The target is a PPM-type phosphatase domain-containing protein.

Target sequence: MDIGFRTDKGRMRSNNEDACYVMPRDRVFVIADGVGGSNSGEIASRTAVTGIIDYVDRHPVDALKTPGQIHQYFDTCVREINFRVLENSRRFEQNRGMATTVVIAFIRKNKMYVTNVGDSRAYVYRKGRLEQITEDHTYVNSLVKAGVITEKEAESHENKNMITRAVGAEPKIESDFFIAPVMKDDIILLCTDGLYGEVKKNDIVSKLSEGKTMGDTCYDLIEMANMNGGNDNITIICLKITEDDLDE

Starting nanobody, numbered sequentially along the chain: QVQLVESGGGLVQAGDSLRLSCAASGRTFSDYFYAWFRQAPGKEREFVAAISGPGGITYYADSVRGRFTISKDNAKNTVNLRMNSLKSEDTAIYYCAAMRPNEGKLISSPVYYDYWGQGTQVTVSS

Co-folded model of the target and the binder:
Amino acid sequence: MDIGFRTDKGRMRSNNEDACYVMPRDRVFVIADGVGGSNSGEIASRTAVTGIIDYVDRHPVDALKTPGQIHQYFDTCVREINFRVLENSRRFEQNRGMATTVVIAFIRKNKMYVTNVGDSRAYVYRKGRLEQITEDHTYVNSLVKAGVITEKEAESHENKNMITRAVGAEPKIESDFFIAPVMKDDIILLCTDGLYGEVKKNDIVSKLSEGKTMGDTCYDLIEMANMNGGNDNITIICLKITEDDLDE
Amino acid sequence: QVQLVESGGGLVQAGDSLRLSCAASGRTFSDYFYAWFRQAPGKEREFVAAISGPGGITYYADSVRGRFTISKDNAKNTVNLRMNSLKSEDTAIYYCAAMRPNEGKLISSPVYYDYWGQGTQVTVSS
């Protein structure tokens, strides 16, 4: 597996409230986009990511046998980190109202298992096409599903950045769970809205098609997002699947 | 600017229903997102329900989904919370709040709500 990951503050923000972590041995990959006043979004995203790392360390993924066990495992993981972020938000006044998005990708054999809360995204790039696996927990996506606006109208909507679900926001959390097939030469893209809000889908596809290392690909995508404005924090994980990865 | 005044709180028995109303003043009622939050004694303020300005899309905390209904009346500039099947855990001060369009990041987070009422007490007895 060729693994690239990068986070960048962007041009307009004073700090970076995104977080990411790669666990190559466990084949677990995490991205988070923190929200909140002051520096509390940074605390929220880091608390979630460190909580996931700790959870995976305490509960080795090798014990998981079925898709149902994998679903339960990550659902429990999300509930635990939700409690940690919420508890931290209640201990310190400056952390009040902090929350974070989370995407967790887990690769076992020829399948990817994705757990999602919020509007960070997982995509699969295959044979020139980029398909979004996750569904955004946003106000505008609710409007699209209700038939009030089109997907195109959602892209320019004045409330396009309003999320409706986040880790640490409420005592009970409901995550989404997806299963997608993976094949040799697939590129898995995990990203925050600092990428897909600044870089058009066709331009992302173009960069993924250049055949560079995943490290160089992440650099190029962040550079493009910054050239297009850099209005938000930008965080990316790129995974290129090799033949040997499909046997694990 | 918007001013918010809650009404309709009181003492009820478990299983009863109650209707809260939030009167909103100001010229931009239809554009704002409105929410109800609640705070039980010794606990943090928690999200209950929200309703968007245009489109009337509603959101509910898991603890109240299926029991509570948020609505708004644009003619009277009111936001209402109908609370059915009340439990002792619903005992709290209930606050009406408003968020400006295009400034919020998370609909259930109180930090993005700029305008708050003074609250109304709801007490659910066994």

The structures and binding effects described here are computed, so however plausible, they remain unmeasured predictions.

What does P54S do in the binder's CDR2, where Pro54 makes a backbone hydrogen bond to target Tyr139?

Prediction: Binding is unchanged, and the starting design remains the baseline. Ser54 has no stable contact with the target, which suggests that this hydrogen bond contributes little.

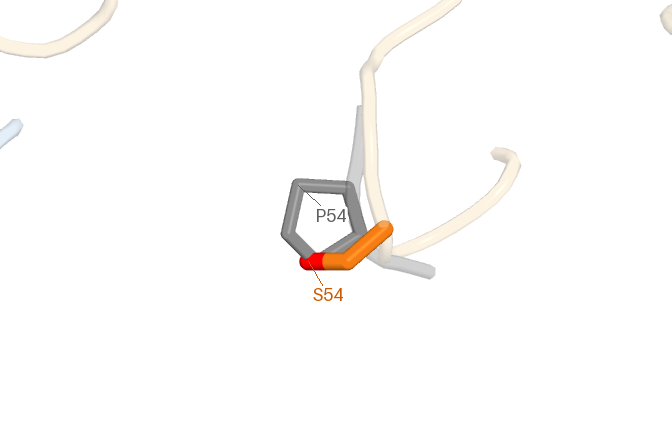
P54S, with no target residue close enough to draw; close-ups show the old side chain in gray, the new in orange and target residues in blue. Each close-up shows one of several predicted models, with close polar atoms joined by dashes; the description keeps to bonds found in a majority of the models.

How does the mutant G53P/K105R fare? Gly53 in CDR2 has no lasting target contact, while Lys105 in CDR3 forms a backbone-to-backbone hydrogen bond with target Ile163.

Prediction: Binding is improved, and this mutant becomes the baseline. Arg105 keeps the backbone bond and adds salt bridges to target Asp33, Asp119 and Asp193, packing against Val35 and a hydrogen bond to the Asn161 backbone. Pro53 takes over the Tyr139 bond from Pro54, and binder Ser108 loses touch with target Glu170. Arginine's broad, positive guanidinium group plausibly suits the aspartate cluster, though either substitution could contribute.

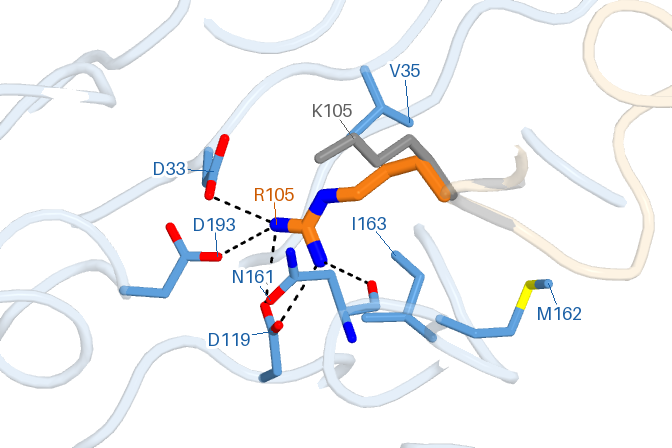
K105R with target Asp33, Val35, Asp119, Asn161, Ile163 and Asp193.

What follows from R105L/I107L in CDR3? Arg105 engages the target's aspartates, Ile107 rests against target Thr164, and both bond to the Ile163 backbone.

Prediction: The mutant binds less well than the baseline. Both backbone bonds survive and Leu107 packs against target Met162 and Thr164, but Leu105 forms no salt bridges. Contacts also shift elsewhere, and binder Asp62 loses its salt bridge to target Lys172. Leaving the aspartates without a positive partner is the likeliest cost, although Leu107 may share the blame.

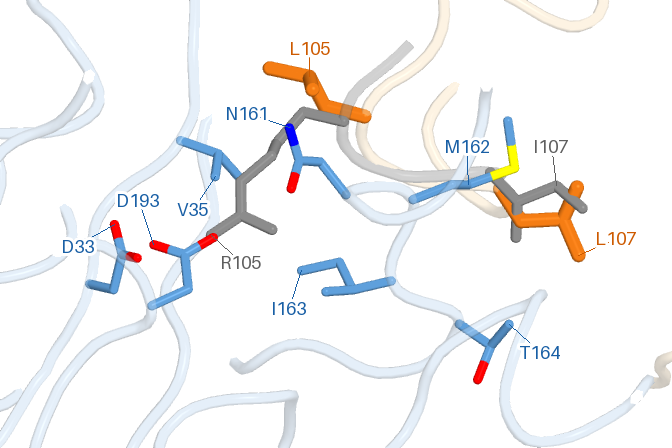
R105L/I107L with target Asp33, Val35, Asn161, Met162, Ile163, Thr164 and Asp193.

Does D114N matter, given that Asp114 in CDR3 has no stable contact with the target?

Prediction: It improves binding and joins the baseline. Asn114 makes no stable contact either, so the contacts offer no explanation. Removing a negative charge might help the approach to an acidic site or alter the loop's shape.

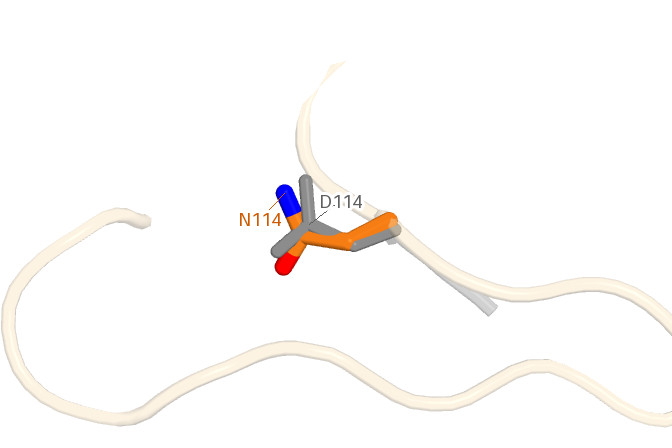
D114N, with no target residue close enough to draw.

What about Y34M in CDR1, where Tyr34 also lacks a lasting target contact?

Prediction: Binding is improved, so Met34 is carried forward. It does not engage the target itself, but binder Ile57 now packs against target Tyr139. The slimmer, flexible side chain may act indirectly by letting neighboring loops settle.

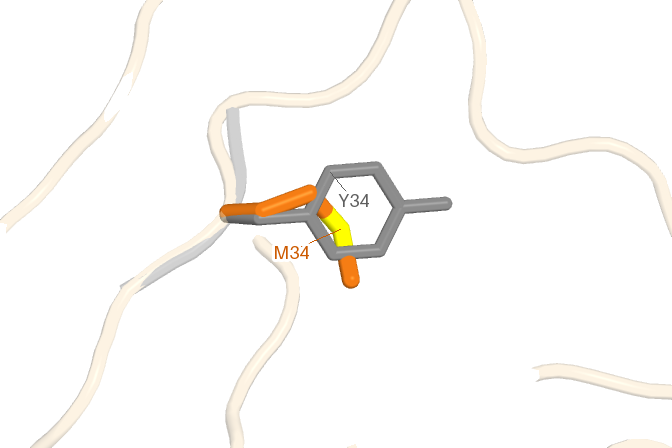
Y34M, with no target residue close enough to draw.

What is the effect of P54I in CDR2, now that Pro54 has no stable target contact?

Prediction: Binding stays about the same, and the baseline keeps proline. Ile54 finds no partner. Binder Pro101 gains contact with target Glu158, while Pro53 loses its bond to Tyr139. With both serine and isoleucine tolerated, position 54 appears permissive.

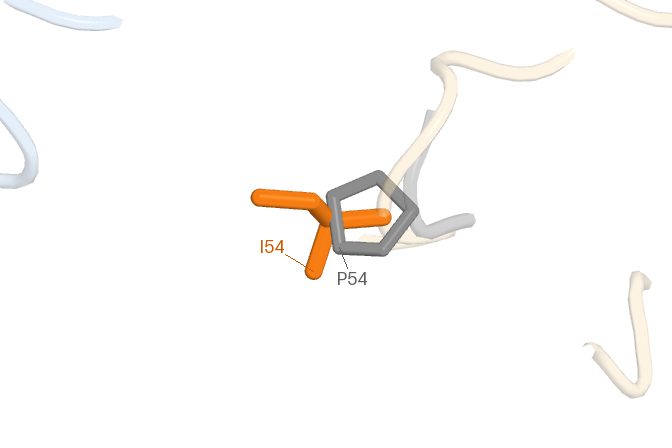
P54I, with no target residue close enough to draw.

How does S109I affect CDR3, where Ser109 hydrogen-bonds to the backbone of target Gly97?

Prediction: Binding is greatly reduced, and serine stays. Ile109 packs against target Gly97 and Ala169 but has no hydroxyl to offer. Binder Ile107 also loses its backbone bond to Ile163, and Ile57 leaves Tyr139. The branched side chain probably pushes the loop out of place.

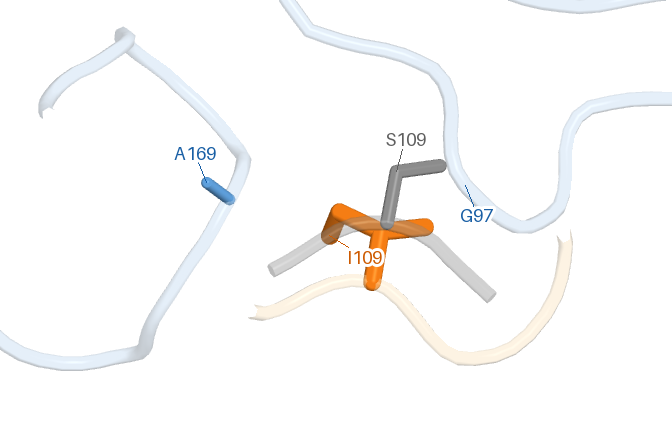
S109I with target Gly97 and Ala169.

What does R100K do at a CDR3 position where arginine makes no lasting target contact?

Prediction: There is no appreciable change in binding or any update to the baseline. Lys100 preserves the charge and likewise has no stable partner. The bond from binder Pro53 to target Tyr139 disappears, again at no evident cost.

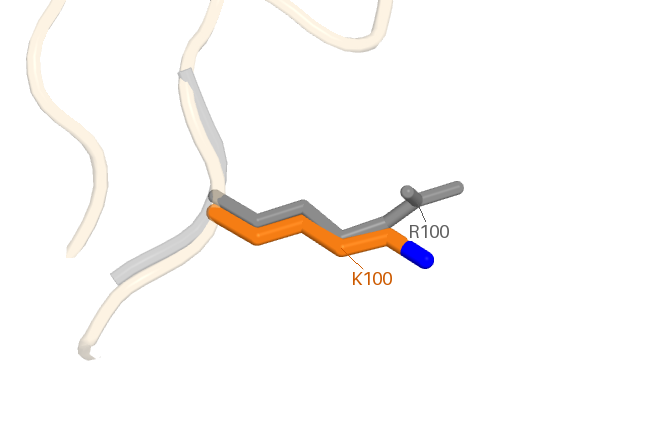
R100K, with no target residue close enough to draw.

How does Y59M/M99F compare with the baseline? Tyr59 in CDR2 lies against target Thr164, and Met99 in CDR3 against target Met162.

Prediction: Binding falls sharply, and neither substitution is kept. Each new residue retains the same partner, but the salt bridge from binder Asp62 to target Lys172 is lost. Exchanging flat rings and flexible chains may spoil the fit, though the two effects cannot be separated.

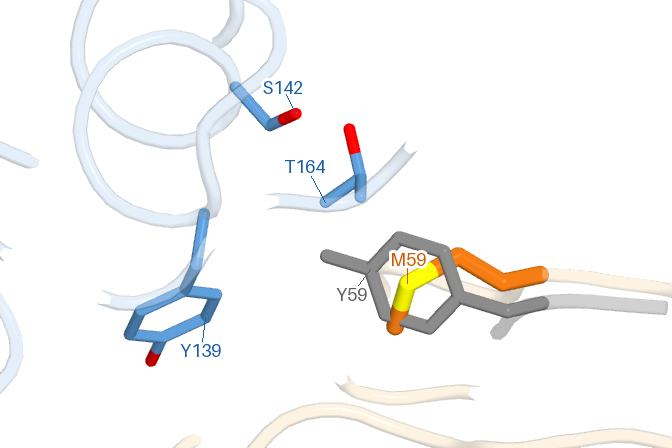
Y59M with target Tyr139, Ser142 and Thr164.

What happens with N102Q in CDR3? Asn102 packs against target Glu158 and makes a backbone hydrogen bond with Asn159.

Prediction: A large reduction in binding leaves the baseline as it is. Gln102 only grazes target Asn159 and Met162. Binder Pro53 and Ile57 lose their Tyr139 contacts, Arg105 leaves Val35, and Asp62 comes near the like-charged target Glu174. The amide chemistry is the same, so the extra methylene probably makes the side chain too long.

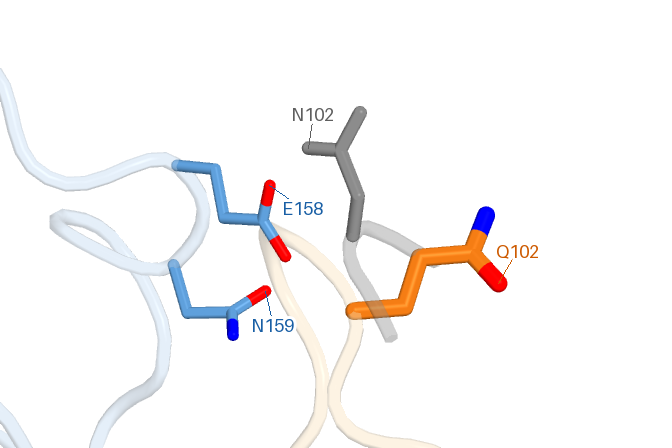
N102Q with target Glu158 and Asn159.

What does S108F bring to CDR3, where Ser108 sits against target Glu170 in the current baseline?

Prediction: Binding is strongly reduced, so Ser108 remains. Phe108 touches target Thr164 as well as Glu170, but the binder loses the Ile107 backbone bond to Ile163 and the Asp62 salt bridge to Lys172. As at position 109, added bulk seems to displace the loop.

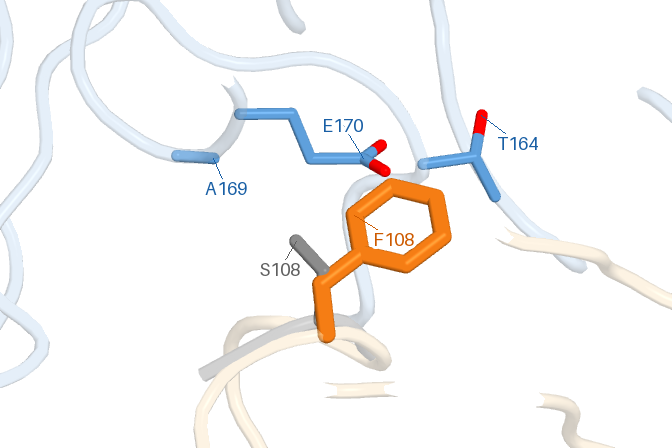
S108F with target Thr164, Ala169 and Glu170.

How does I107Q fare? Ile107 in CDR3 now packs against target Met162 and bonds to the Ile163 backbone.

Prediction: Binding is reduced, and the baseline retains isoleucine. Gln107 merely brushes target Met162, Ile163 and Thr164, without the backbone bond. Leucine preserved that bond, so hydrophobic packing here may help hold the backbones together.

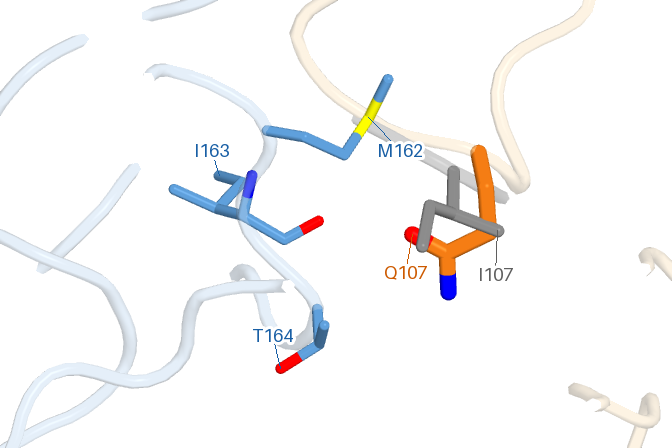
I107Q with target Met162, Ile163 and Thr164.

What comes of P53G/P101A? Pro53 in CDR2 has a backbone hydrogen bond to target Tyr139, and Pro101 in CDR3 lightly touches target Glu158 and Asn159.

Prediction: This mutant shows reduced binding and is set aside. Gly53 has no stable contact, while Ala101 packs against Glu158. Other mutants lose the Tyr139 bond without penalty, so greater loop flexibility is a likelier cause, with neither substitution singled out.

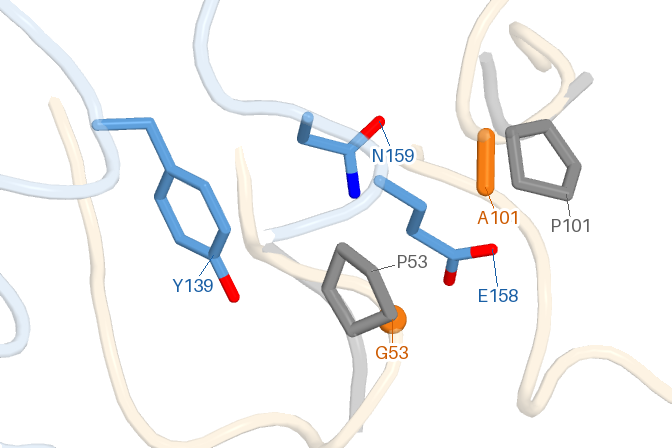
P53G/P101A with target Tyr139, Glu158 and Asn159.

What is the effect of V111M in CDR3, where Val111 skims target Gly36, Gly37, Arg96 and Gly97?

Prediction: Binding is reduced, and valine is retained. Met111 packs against Gly36 and Gly97, but binder Tyr112 loses its hydrogen bond to the Gly36 backbone, and Pro53 and Ile57 part from Tyr139. The longer side chain may crowd these target loops.

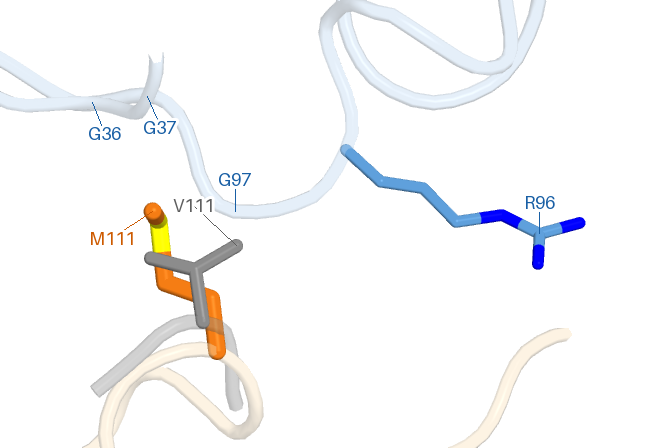
V111M with target Gly36, Gly37, Arg96 and Gly97.

The best design overall is Y34M/G53P/K105R/D114N. Its predicted binding is greatly improved over the start, with moderate confidence in the modelled interface.

Final sequence: QVQLVESGGGLVQAGDSLRLSCAASGRTFSDYFMAWFRQAPGKEREFVAAISPPGGITYYADSVRGRFTISKDNAKNTVNLRMNSLKSEDTAIYYCAAMRPNEGRLISSPVYYNYWGQGTQVTVSS

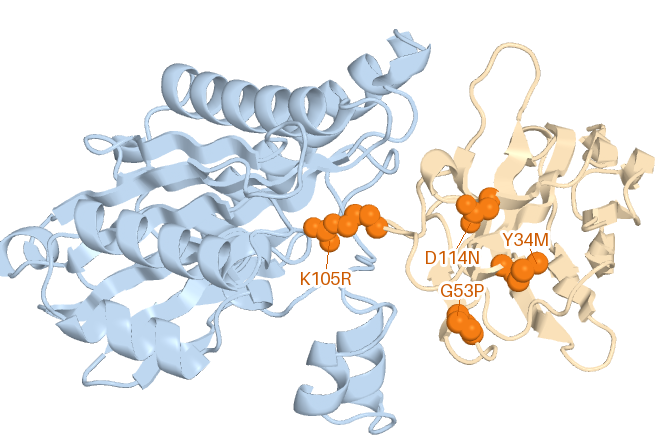
The final complex, with the target in pale blue, the binder in pale orange and side chains that differ from the start as orange spheres.

The predictions favor a binder anchored by CDR3, with arginine at 105 facing target Asp33, Asp119 and Asp193, and backbone bonds from 105 and 107 to target Ile163. They favor hydrophobic isoleucine at 107, the short amide of asparagine at 102, small serines at 108 and 109, and compact valine at 111.

Around that anchor, the modelled binder covers target Tyr139, Met162 and Thr164 with Phe33, Ile57, Tyr59 and Met99, and pairs framework Glu44 and Asp62 with target Arg96 and Lys172. Met34 and Asn114 are favored despite having no stable target contact, while positions 54 and 100 tolerate the substitutions tried. The predictions argue against enlarging 102, 108, 109 or 111, making 107 polar, or applying the paired changes R105L/I107L, Y59M/M99F and P53G/P101A. Extra packing appears to be a poor trade when it disturbs the hydrogen bonds that seat CDR3.